Engineer: What surface of the target does the binder cover?

Analyst: Mostly a set of strands and their adjoining loops, bordered by helices, on a winged helix-turn-helix transcriptional regulator from Micromonosporaceae.

Engineer: The target sequence is: MHSFQRVYDAVRLCGHRWSLEILTALQQGQPMRFTDLLHTISPAPSSKSLNEALRRLQEHGLVGHVEGTEGSRYALTEAGEELLPVLMSFLADLGQWLDTYGDETSQPSANNRTRP

The binder is a nanobody, and it starts as: QVQLQESGGGLVQAGGSLRLSCAASGRTFSLKIAGWFRQAPGKEREFVAAVLVRGRAPYNADSVKGRFTISRDNAKNTVSLQMNSLKPEDTAVYYCAAVESNTFSESNVDYWGQGTQVTVSS

The predicted pose of the binder on its target:
Amino acid sequence: MHSFQRVYDAVRLCGHRWSLEILTALQQGQPMRFTDLLHTISPAPSSKSLNEALRRLQEHGLVGHVEGTEGSRYALTEAGEELLPVLMSFLADLGQWLDTYGDETSQPSANNRTRP
Amino acid sequence: QVQLQESGGGLVQAGGSLRLSCAASGRTFSLKIAGWFRQAPGKEREFVAAVLVRGRAPYNADSVKGRFTISRDNAKNTVSLQMNSLKPEDTAVYYCAAVESNTFSESNVDYWGQGTQVTVSS
């Protein structure tokens, strides 16, 4: 049986608040401290929200987490590195679609308005 | 299921270099992060460096940044620690460590090596 469930799960993961911002910040390839992520992401997440988002990405195998004496550091796994360009390509196409259709809203009162 | 074996420890003068190696055997495909801890006499064991087995990102503790370089050779199932500009403060037993999860922390280590002594004389 084929369903969209796996696609829905992937979209939900990527669409959680901060997921895109975290993956994008980490694409530069160097491990980032928790505080570096807080300062790089704009608008800044709360520490709790950032922690929850990082945990979610780790559980799904997109982010690796190292706890050292000086605190936690994060980087993309190979899976995260391979996902990111796929995701960015999709978002670019969606953005172009939105540029074409995102402002086209129907008014309930007329299909073609003429000004009196 | 995984055994880790360190090599390369020894005695060296301050300013010198050593290269530690850690060979993994067994079900090594399950490992996701590998790295090194060290324990100096009278101190708690501390993180030194780690690397994602699948990924590019090396992690280094601030105290060794710029002096130590962790690397991996997945074909040989080895992780190495190049230690340059050694100081007496680097004297410790160095332990190879590995995890099957995406979190590398002392409390979360799945497999430990037996340790190798590094002694840096002044």

Analyst: Numbering runs sequentially along each chain, with no antibody scheme. Every structure and change in binding here is computed rather than measured.

Engineer: The first round is F104W in CDR3. The binder's Phe104 lies against target Val66 and makes backbone hydrogen bonds with His65 and Glu67. Would the variant be predicted to lose grip?

Analyst: Yes, its predicted grip loosens sharply, so the starting design remains the running best. No reliable bound arrangement emerges. Tryptophan may be too bulky where the two backbones run so close.

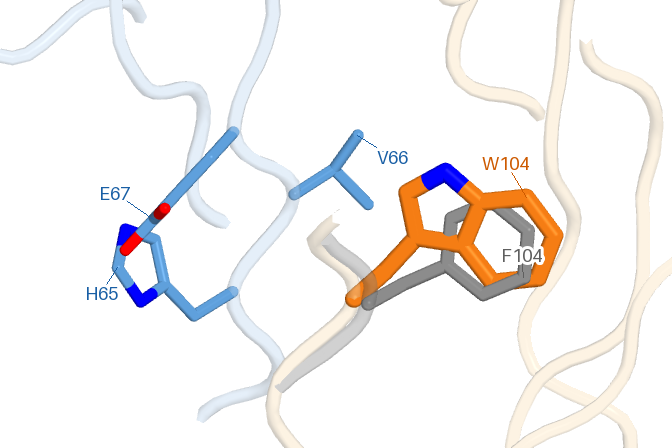
F104W beside target His65, Val66 and Glu67, with the old side chain gray, the new one orange and target residues blue. The close-ups each come from a single predicted structure, whose polar contacts are dashed; a bond that most other predictions lack is treated as absent in the text.

Engineer: The binder's Thr103 hydrogen-bonds to target Gln58 and touches His65. Any predicted binding penalty from T103S?

Analyst: None; it's a predicted bonus, and joins the running best. Ser103 hydrogen-bonds to His65 instead, while binder Leu52 reaches target Gly64 and binder Asn60 gains a backbone hydrogen bond to Arg73. Shedding a methyl group may let the nanobody settle differently.

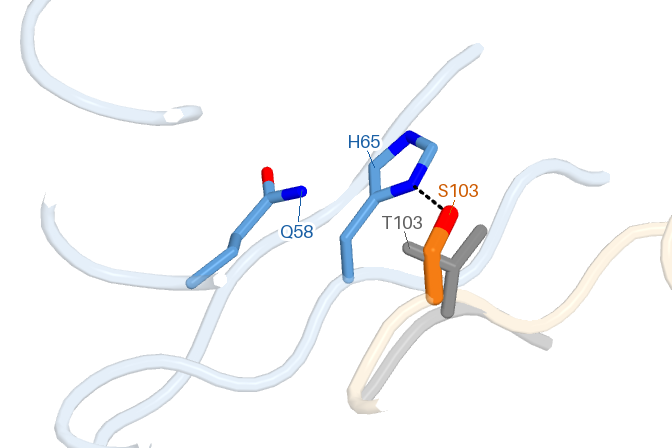
T103S with target Gln58 and His65.

Engineer: Next come Y59W and N102Y together. In CDR2, Tyr59 contacts target Pro31, Val66, Arg73 and Tyr74, and hydrogen-bonds to the Gly64 and Ala75 backbones. In CDR3, Asn102 bonds to the backbones of target Gln58 and His65. Does the pair make a better binder?

Analyst: By prediction it does, and both swaps carry forward. Trp59 spreads over target Pro31, Gly64, His65, Val66, Arg73 and Ala75, bonding to the Arg73 backbone. Tyr102 keeps the His65 bond and trades Gln58 for Gly61 and Thr77. Broader rings plausibly cover more surface, but this round cannot divide the credit.

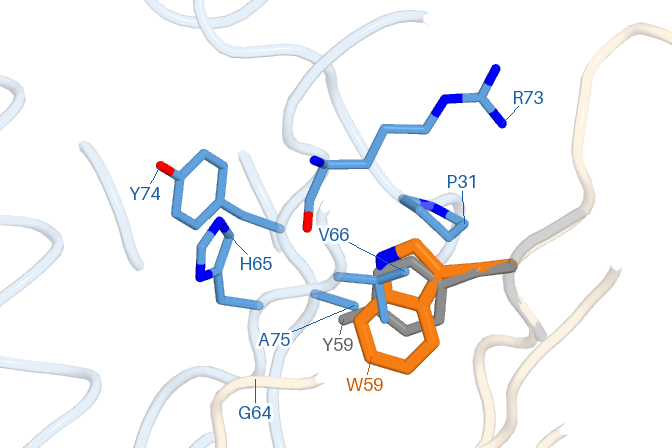
Y59W with target Pro31, Gly64, His65, Val66, Arg73, Tyr74 and Ala75.

Engineer: CDR2's Ala57 rests against target Pro31. Describe the change in predicted affinity from A57P.

Analyst: It holds about steady, so alanine stays. Proline adds contact with target Gly29, but binder Arg54 loses its backbone bond to Glu78 and Trp59 leaves His65. These changes may cancel.

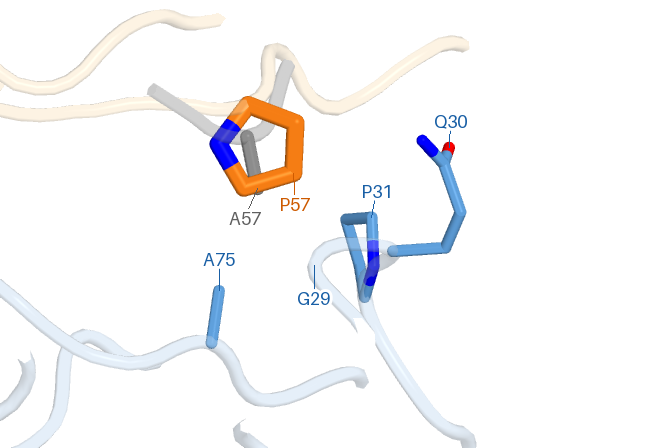
A57P with target Gly29, Gln30, Pro31 and Ala75.

Engineer: Now W59V with S105H. The binder's Trp59 spans the target strands, while Ser105 only grazes Glu67. Would the modelled grip weaken?

Analyst: Yes, it loosens, and neither swap is kept. His105 meets target Glu67, but Val59 retains only Pro31, Val66 and Arg73, and both it and binder Asn60 lack their earlier bonds to Arg73. Lost coverage is a likely cause, though histidine could contribute.

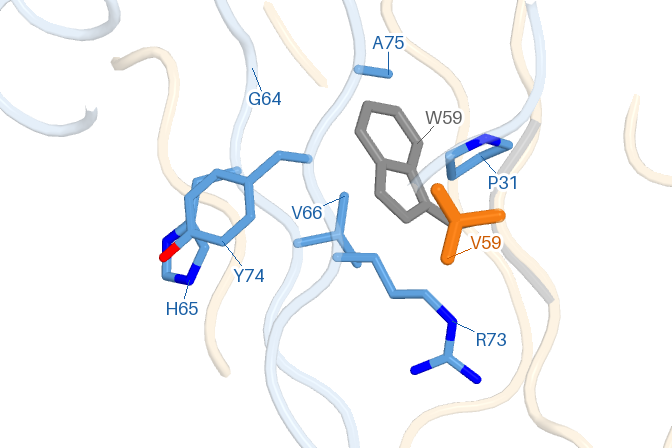
W59V with target Pro31, Gly64, His65, Val66, Arg73 and Ala75.

Engineer: The binder's Tyr102 lies against target Gly61 and Thr77. Is a binding penalty expected from Y102E?

Analyst: Yes, a large one, so tyrosine stays. Glu102 keeps Gly61 and the backbone bond to target His65 but loses Thr77. It probably pays to shed water from its charge without finding a positive partner.

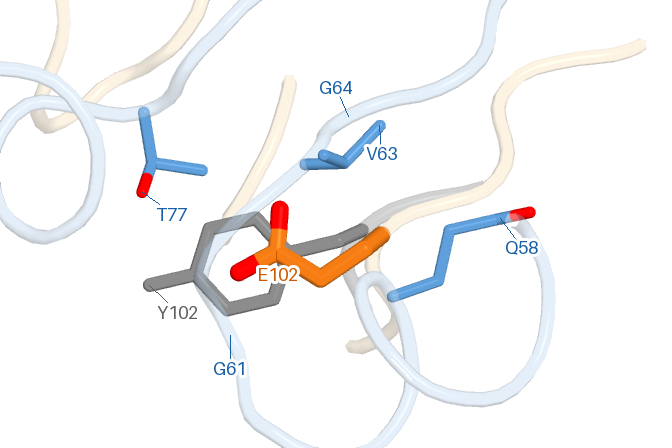
Y102E with target Gln58, Gly61, Val63, Gly64 and Thr77.

Engineer: CDR2's Leu52 now touches target Thr77. Does L52F improve the binder in the model?

Analyst: No, it's much the same, and leucine remains. The ring adds target Gly64, Ala75 and Leu76, but binder Arg54 loses its backbone bond to Glu78 and Ser103 its bond to His65. Extra packing seems to come at the neighbours' expense.

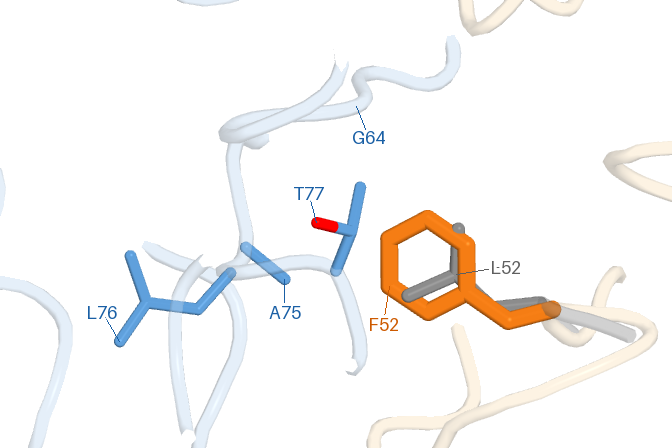
L52F with target Gly64, Ala75, Leu76 and Thr77.

Engineer: CDR2's Arg56 forms a salt bridge with target Glu81. What does R56S do to predicted affinity?

Analyst: It barely moves, and the running best keeps arginine. Ser56 hydrogen-bonds to Glu81, so a neutral polar contact apparently serves about as well as the charge pair.

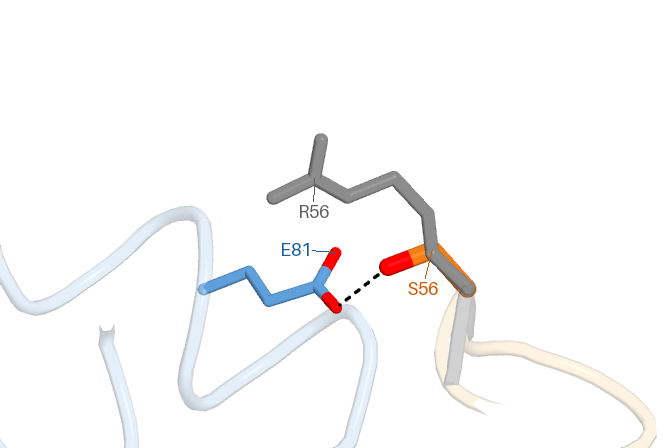
R56S with target Glu81.

Engineer: Take F104L. The binder's Phe104 still touches target Val66 between its backbone bonds to His65 and Glu67. Would the variant be expected to lose grip?

Analyst: No, its predicted grip tightens, and Leu104 enters the running best. Both backbone bonds survive, the Val66 contact goes, and binder Ser103 nestles against His65 again. A smaller hydrophobic side chain may ease the backbone pairing, which also fits the tryptophan result.

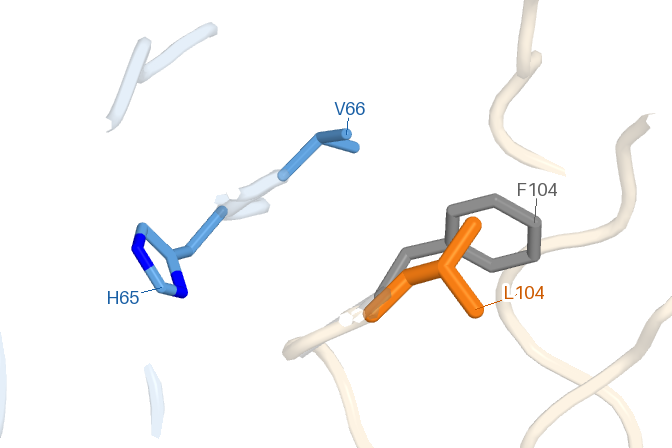
F104L with target His65 and Val66.

Engineer: Y102D replaces the binder's ring beside target Gly61 and Thr77. Any predicted penalty?

Analyst: Yes, a heavy one, and the swap is dropped. Asp102 loses both contacts, leaving only the backbone bond to target His65. As with glutamate, lost packing and an unpartnered negative charge are the likely costs.

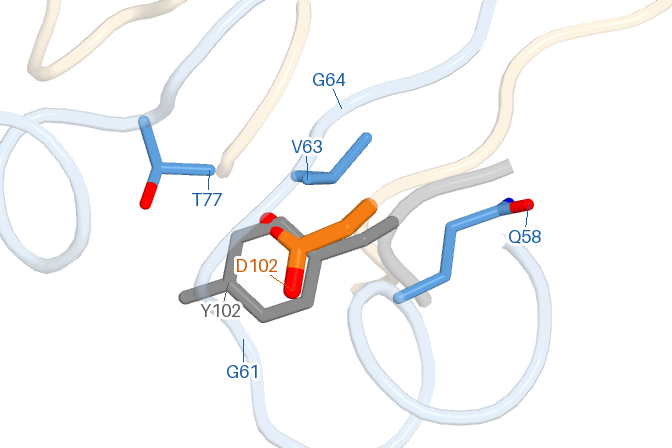
Y102D with target Gln58, Gly61, Val63, Gly64 and Thr77.

Engineer: Y102S puts a small neutral residue in place of that same ring. Is that predicted to make a better binder?

Analyst: No, a worse one, though less severely than the acids. Ser102 keeps the bond to target His65 and gains one to the Gln58 backbone, but leaves Gly61 and Thr77. Tyrosine stays; its packing appears to be worth more than that hydrogen bond.

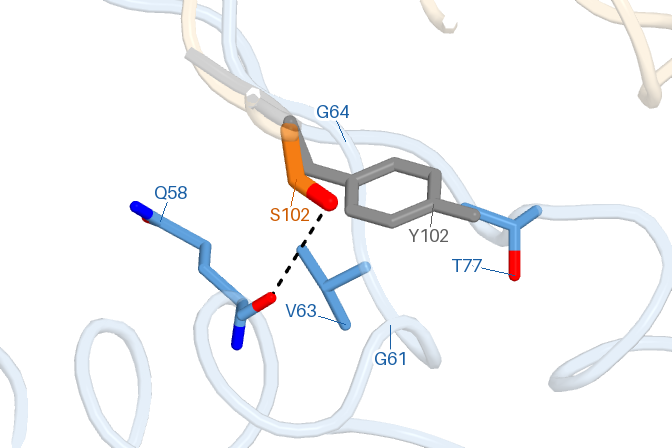
Y102S with target Gln58, Gly61, Val63, Gly64 and Thr77.

Engineer: This round pairs R56S with W59Y, changing the binder's bridge to target Glu81 and its tryptophan across the strands. Describe the predicted affinity.

Analyst: It holds roughly steady, so neither is adopted. Ser56 again bonds to target Glu81. Tyr59 covers Pro31, Val66, Arg73, Tyr74 and Ala75, bonding to the Gly64 and Ala75 backbones. Since R56S alone changes little, either ring seems to suit position 59, hinting that N102Y supplies the earlier joint gain.

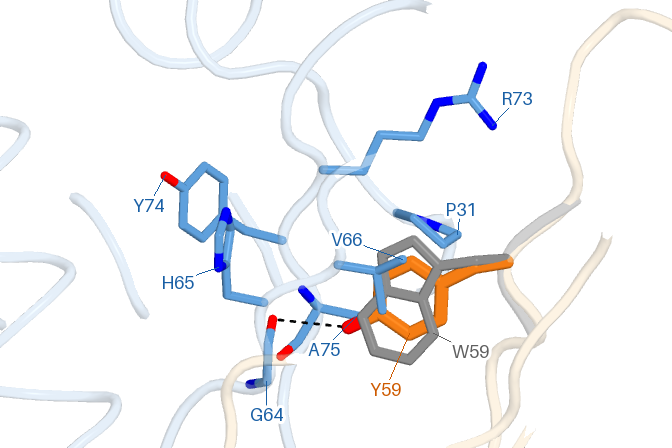
W59Y with target Pro31, Gly64, His65, Val66, Arg73, Tyr74 and Ala75.

Engineer: Now R54F with P58A in CDR2. Arg54 holds target Glu78 through packing, a salt bridge and a backbone bond, while binder Pro58 just brushes target Pro31. Would the computed grip slip?

Analyst: No, it stays about the same, as does the running best. Phe54 keeps only the backbone bond, and Ala58 remains marginal. Binder Ile33 gains target Val66, while Ala57 loses Pro31. The salt bridge looks dispensable, unless other changes mask its loss.

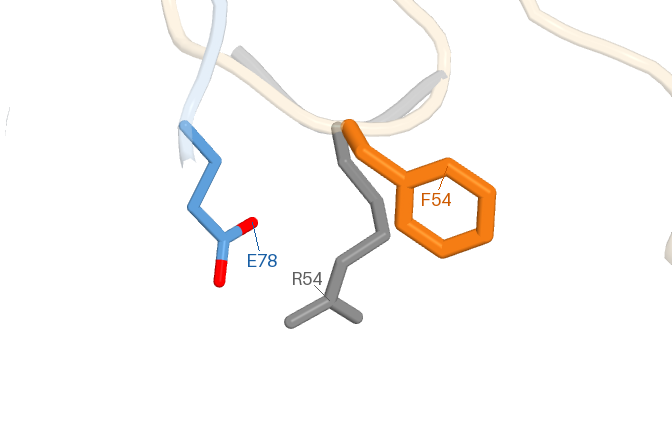
R54F with target Glu78.

Engineer: Next is A57L with W59Y. The binder's Ala57 and Trp59 both touch target Pro31, with the tryptophan extending across the strands. Any modelled binding penalty?

Analyst: Yes, a penalty, so both are discarded. Leu57 contacts target Pro31 and Ala75, while Tyr59 keeps only Val66 and Arg73. Binder Asn60 and Asp62 lose their hydrogen bond and salt bridge to Arg73. Tyrosine is tolerated beside alanine, so leucine may be crowding it out of place.

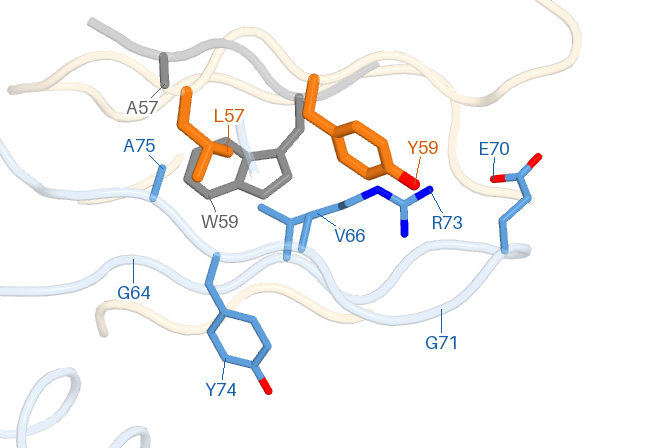
A57L and W59Y with target Gly64, Val66, Glu70, Arg73, Tyr74 and Ala75.

Engineer: Consider P58I with S103T. Binder Pro58 skims target Pro31, and Ser103 touches and hydrogen-bonds to His65. Do they make a better binder in the predictions?

Analyst: No, it's little different, and neither carries forward. Ile58 hardly reaches the target, and Thr103 switches its bond back to target Gln58. Binder Tyr102 gains Gly64, while Arg54 loses its backbone bond and Ala57 and Trp59 shed some packing. Serine's earlier advantage may depend on its surroundings, or Ile58 may compensate.

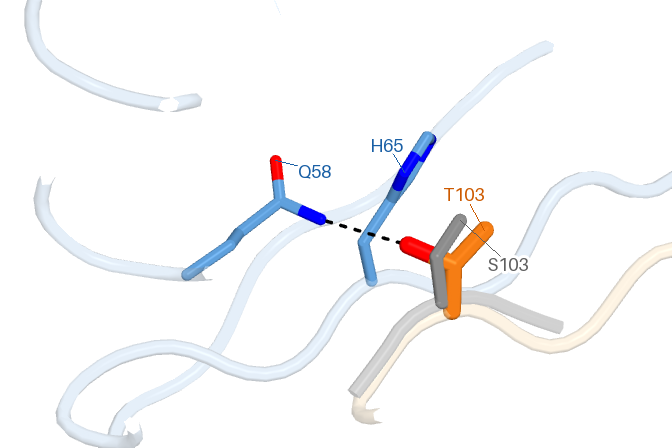
S103T with target Gln58 and His65.

Engineer: L52I alters the binder's leucine beside target Thr77. How does predicted affinity respond?

Analyst: It falls, so leucine stays. Ile52 still touches Thr77, and binder Trp59 even gains target Tyr74, so the contacts don't explain the drop. Branching next to the backbone, which leucine and phenylalanine lack, might fit poorly.

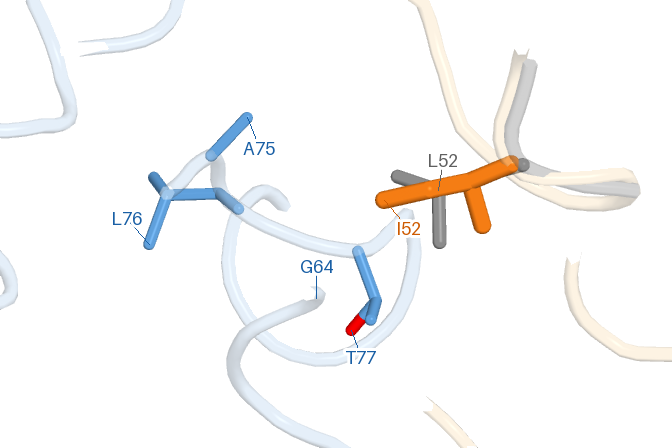
L52I with target Gly64, Ala75, Leu76 and Thr77.

Engineer: Then W59L with S105Y. The binder's Trp59 covers the strands and bonds to target Arg73, and Ser105 now sits against Glu67. Would the predicted grip loosen?

Analyst: Yes, greatly, and both swaps are rejected. Tyr105 still meets target Glu67, but Leu59 keeps only Pro31, Val66 and Arg73, without the hydrogen bond. This echoes the valine round, yet both rounds also enlarge residue 105, so the blame cannot be separated.

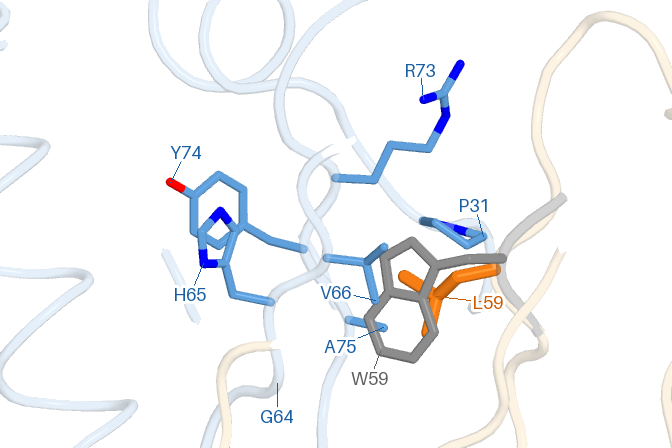
W59L with target Pro31, Gly64, His65, Val66, Arg73 and Ala75.

Engineer: The binder's Leu104 makes backbone bonds with target His65 and Glu67. Is a penalty predicted for L104D?

Analyst: Yes, a severe one, and leucine is retained. The model gives no trustworthy complex to inspect. A carboxylate may be unwelcome near hydrophobic Val66 and acidic Glu67.

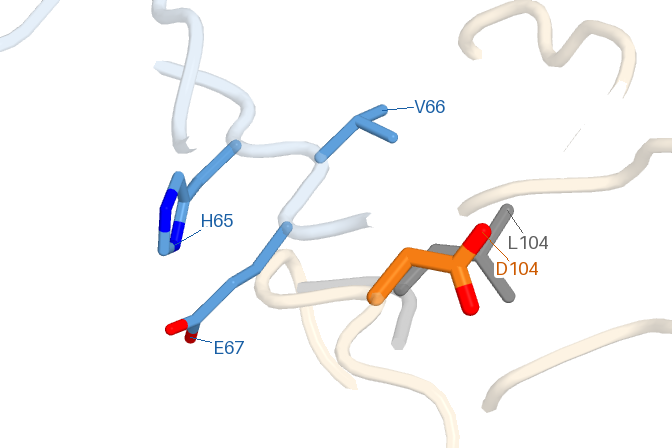
L104D with target His65, Val66 and Glu67.

Engineer: Which design comes out best overall?

Analyst: The one carrying Y59W, N102Y, T103S and F104L. It is predicted to bind far better than the start, with a confidently modelled interface. Its sequence is: QVQLQESGGGLVQAGGSLRLSCAASGRTFSLKIAGWFRQAPGKEREFVAAVLVRGRAPWNADSVKGRFTISRDNAKNTVSLQMNSLKPEDTAVYYCAAVESYSLSESNVDYWGQGTQVTVSS

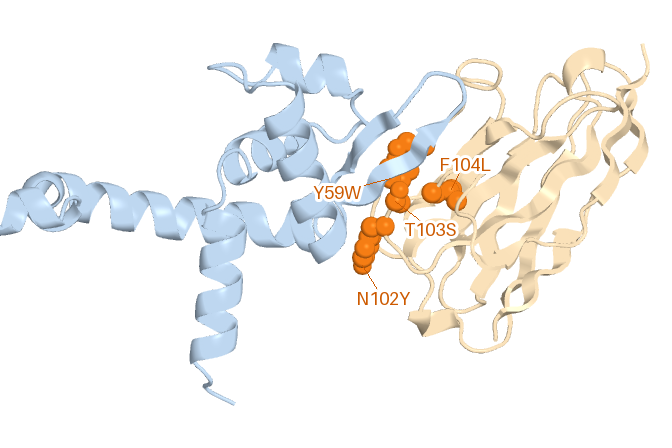
The whole final complex, with the target pale blue, the binder pale orange and side chains that differ from the start as orange spheres.

Engineer: So what does this target want from a binder?

Analyst: The predictions favor CDR3 pairing its backbone with target His65 and Glu67 through binder positions 102 and 104. They prefer tyrosine at 102, against Gly61 and Thr77, a small hydroxyl side chain at 103, and a medium hydrophobic one, leucine, at 104.

In CDR2 they favor tryptophan or tyrosine at 59, over target Pro31, Val66 and Arg73, with a compact residue at 57 and leucine or phenylalanine at 52. Binder positions 54, 56 and 58 look more forgiving. In the framework, Phe47 meets target Val66 and Gly68, Asn60 bonds to Arg73, and Asp62 bridges to Arg33 and Arg73, though their importance is untested.

The predictions argue against acids at binder positions 102 and 104, serine at 102, tryptophan at 104 and isoleucine at 52. They also disfavor Leu57 beside Tyr59, and an aliphatic residue at 59 combined with a bulky one at 105.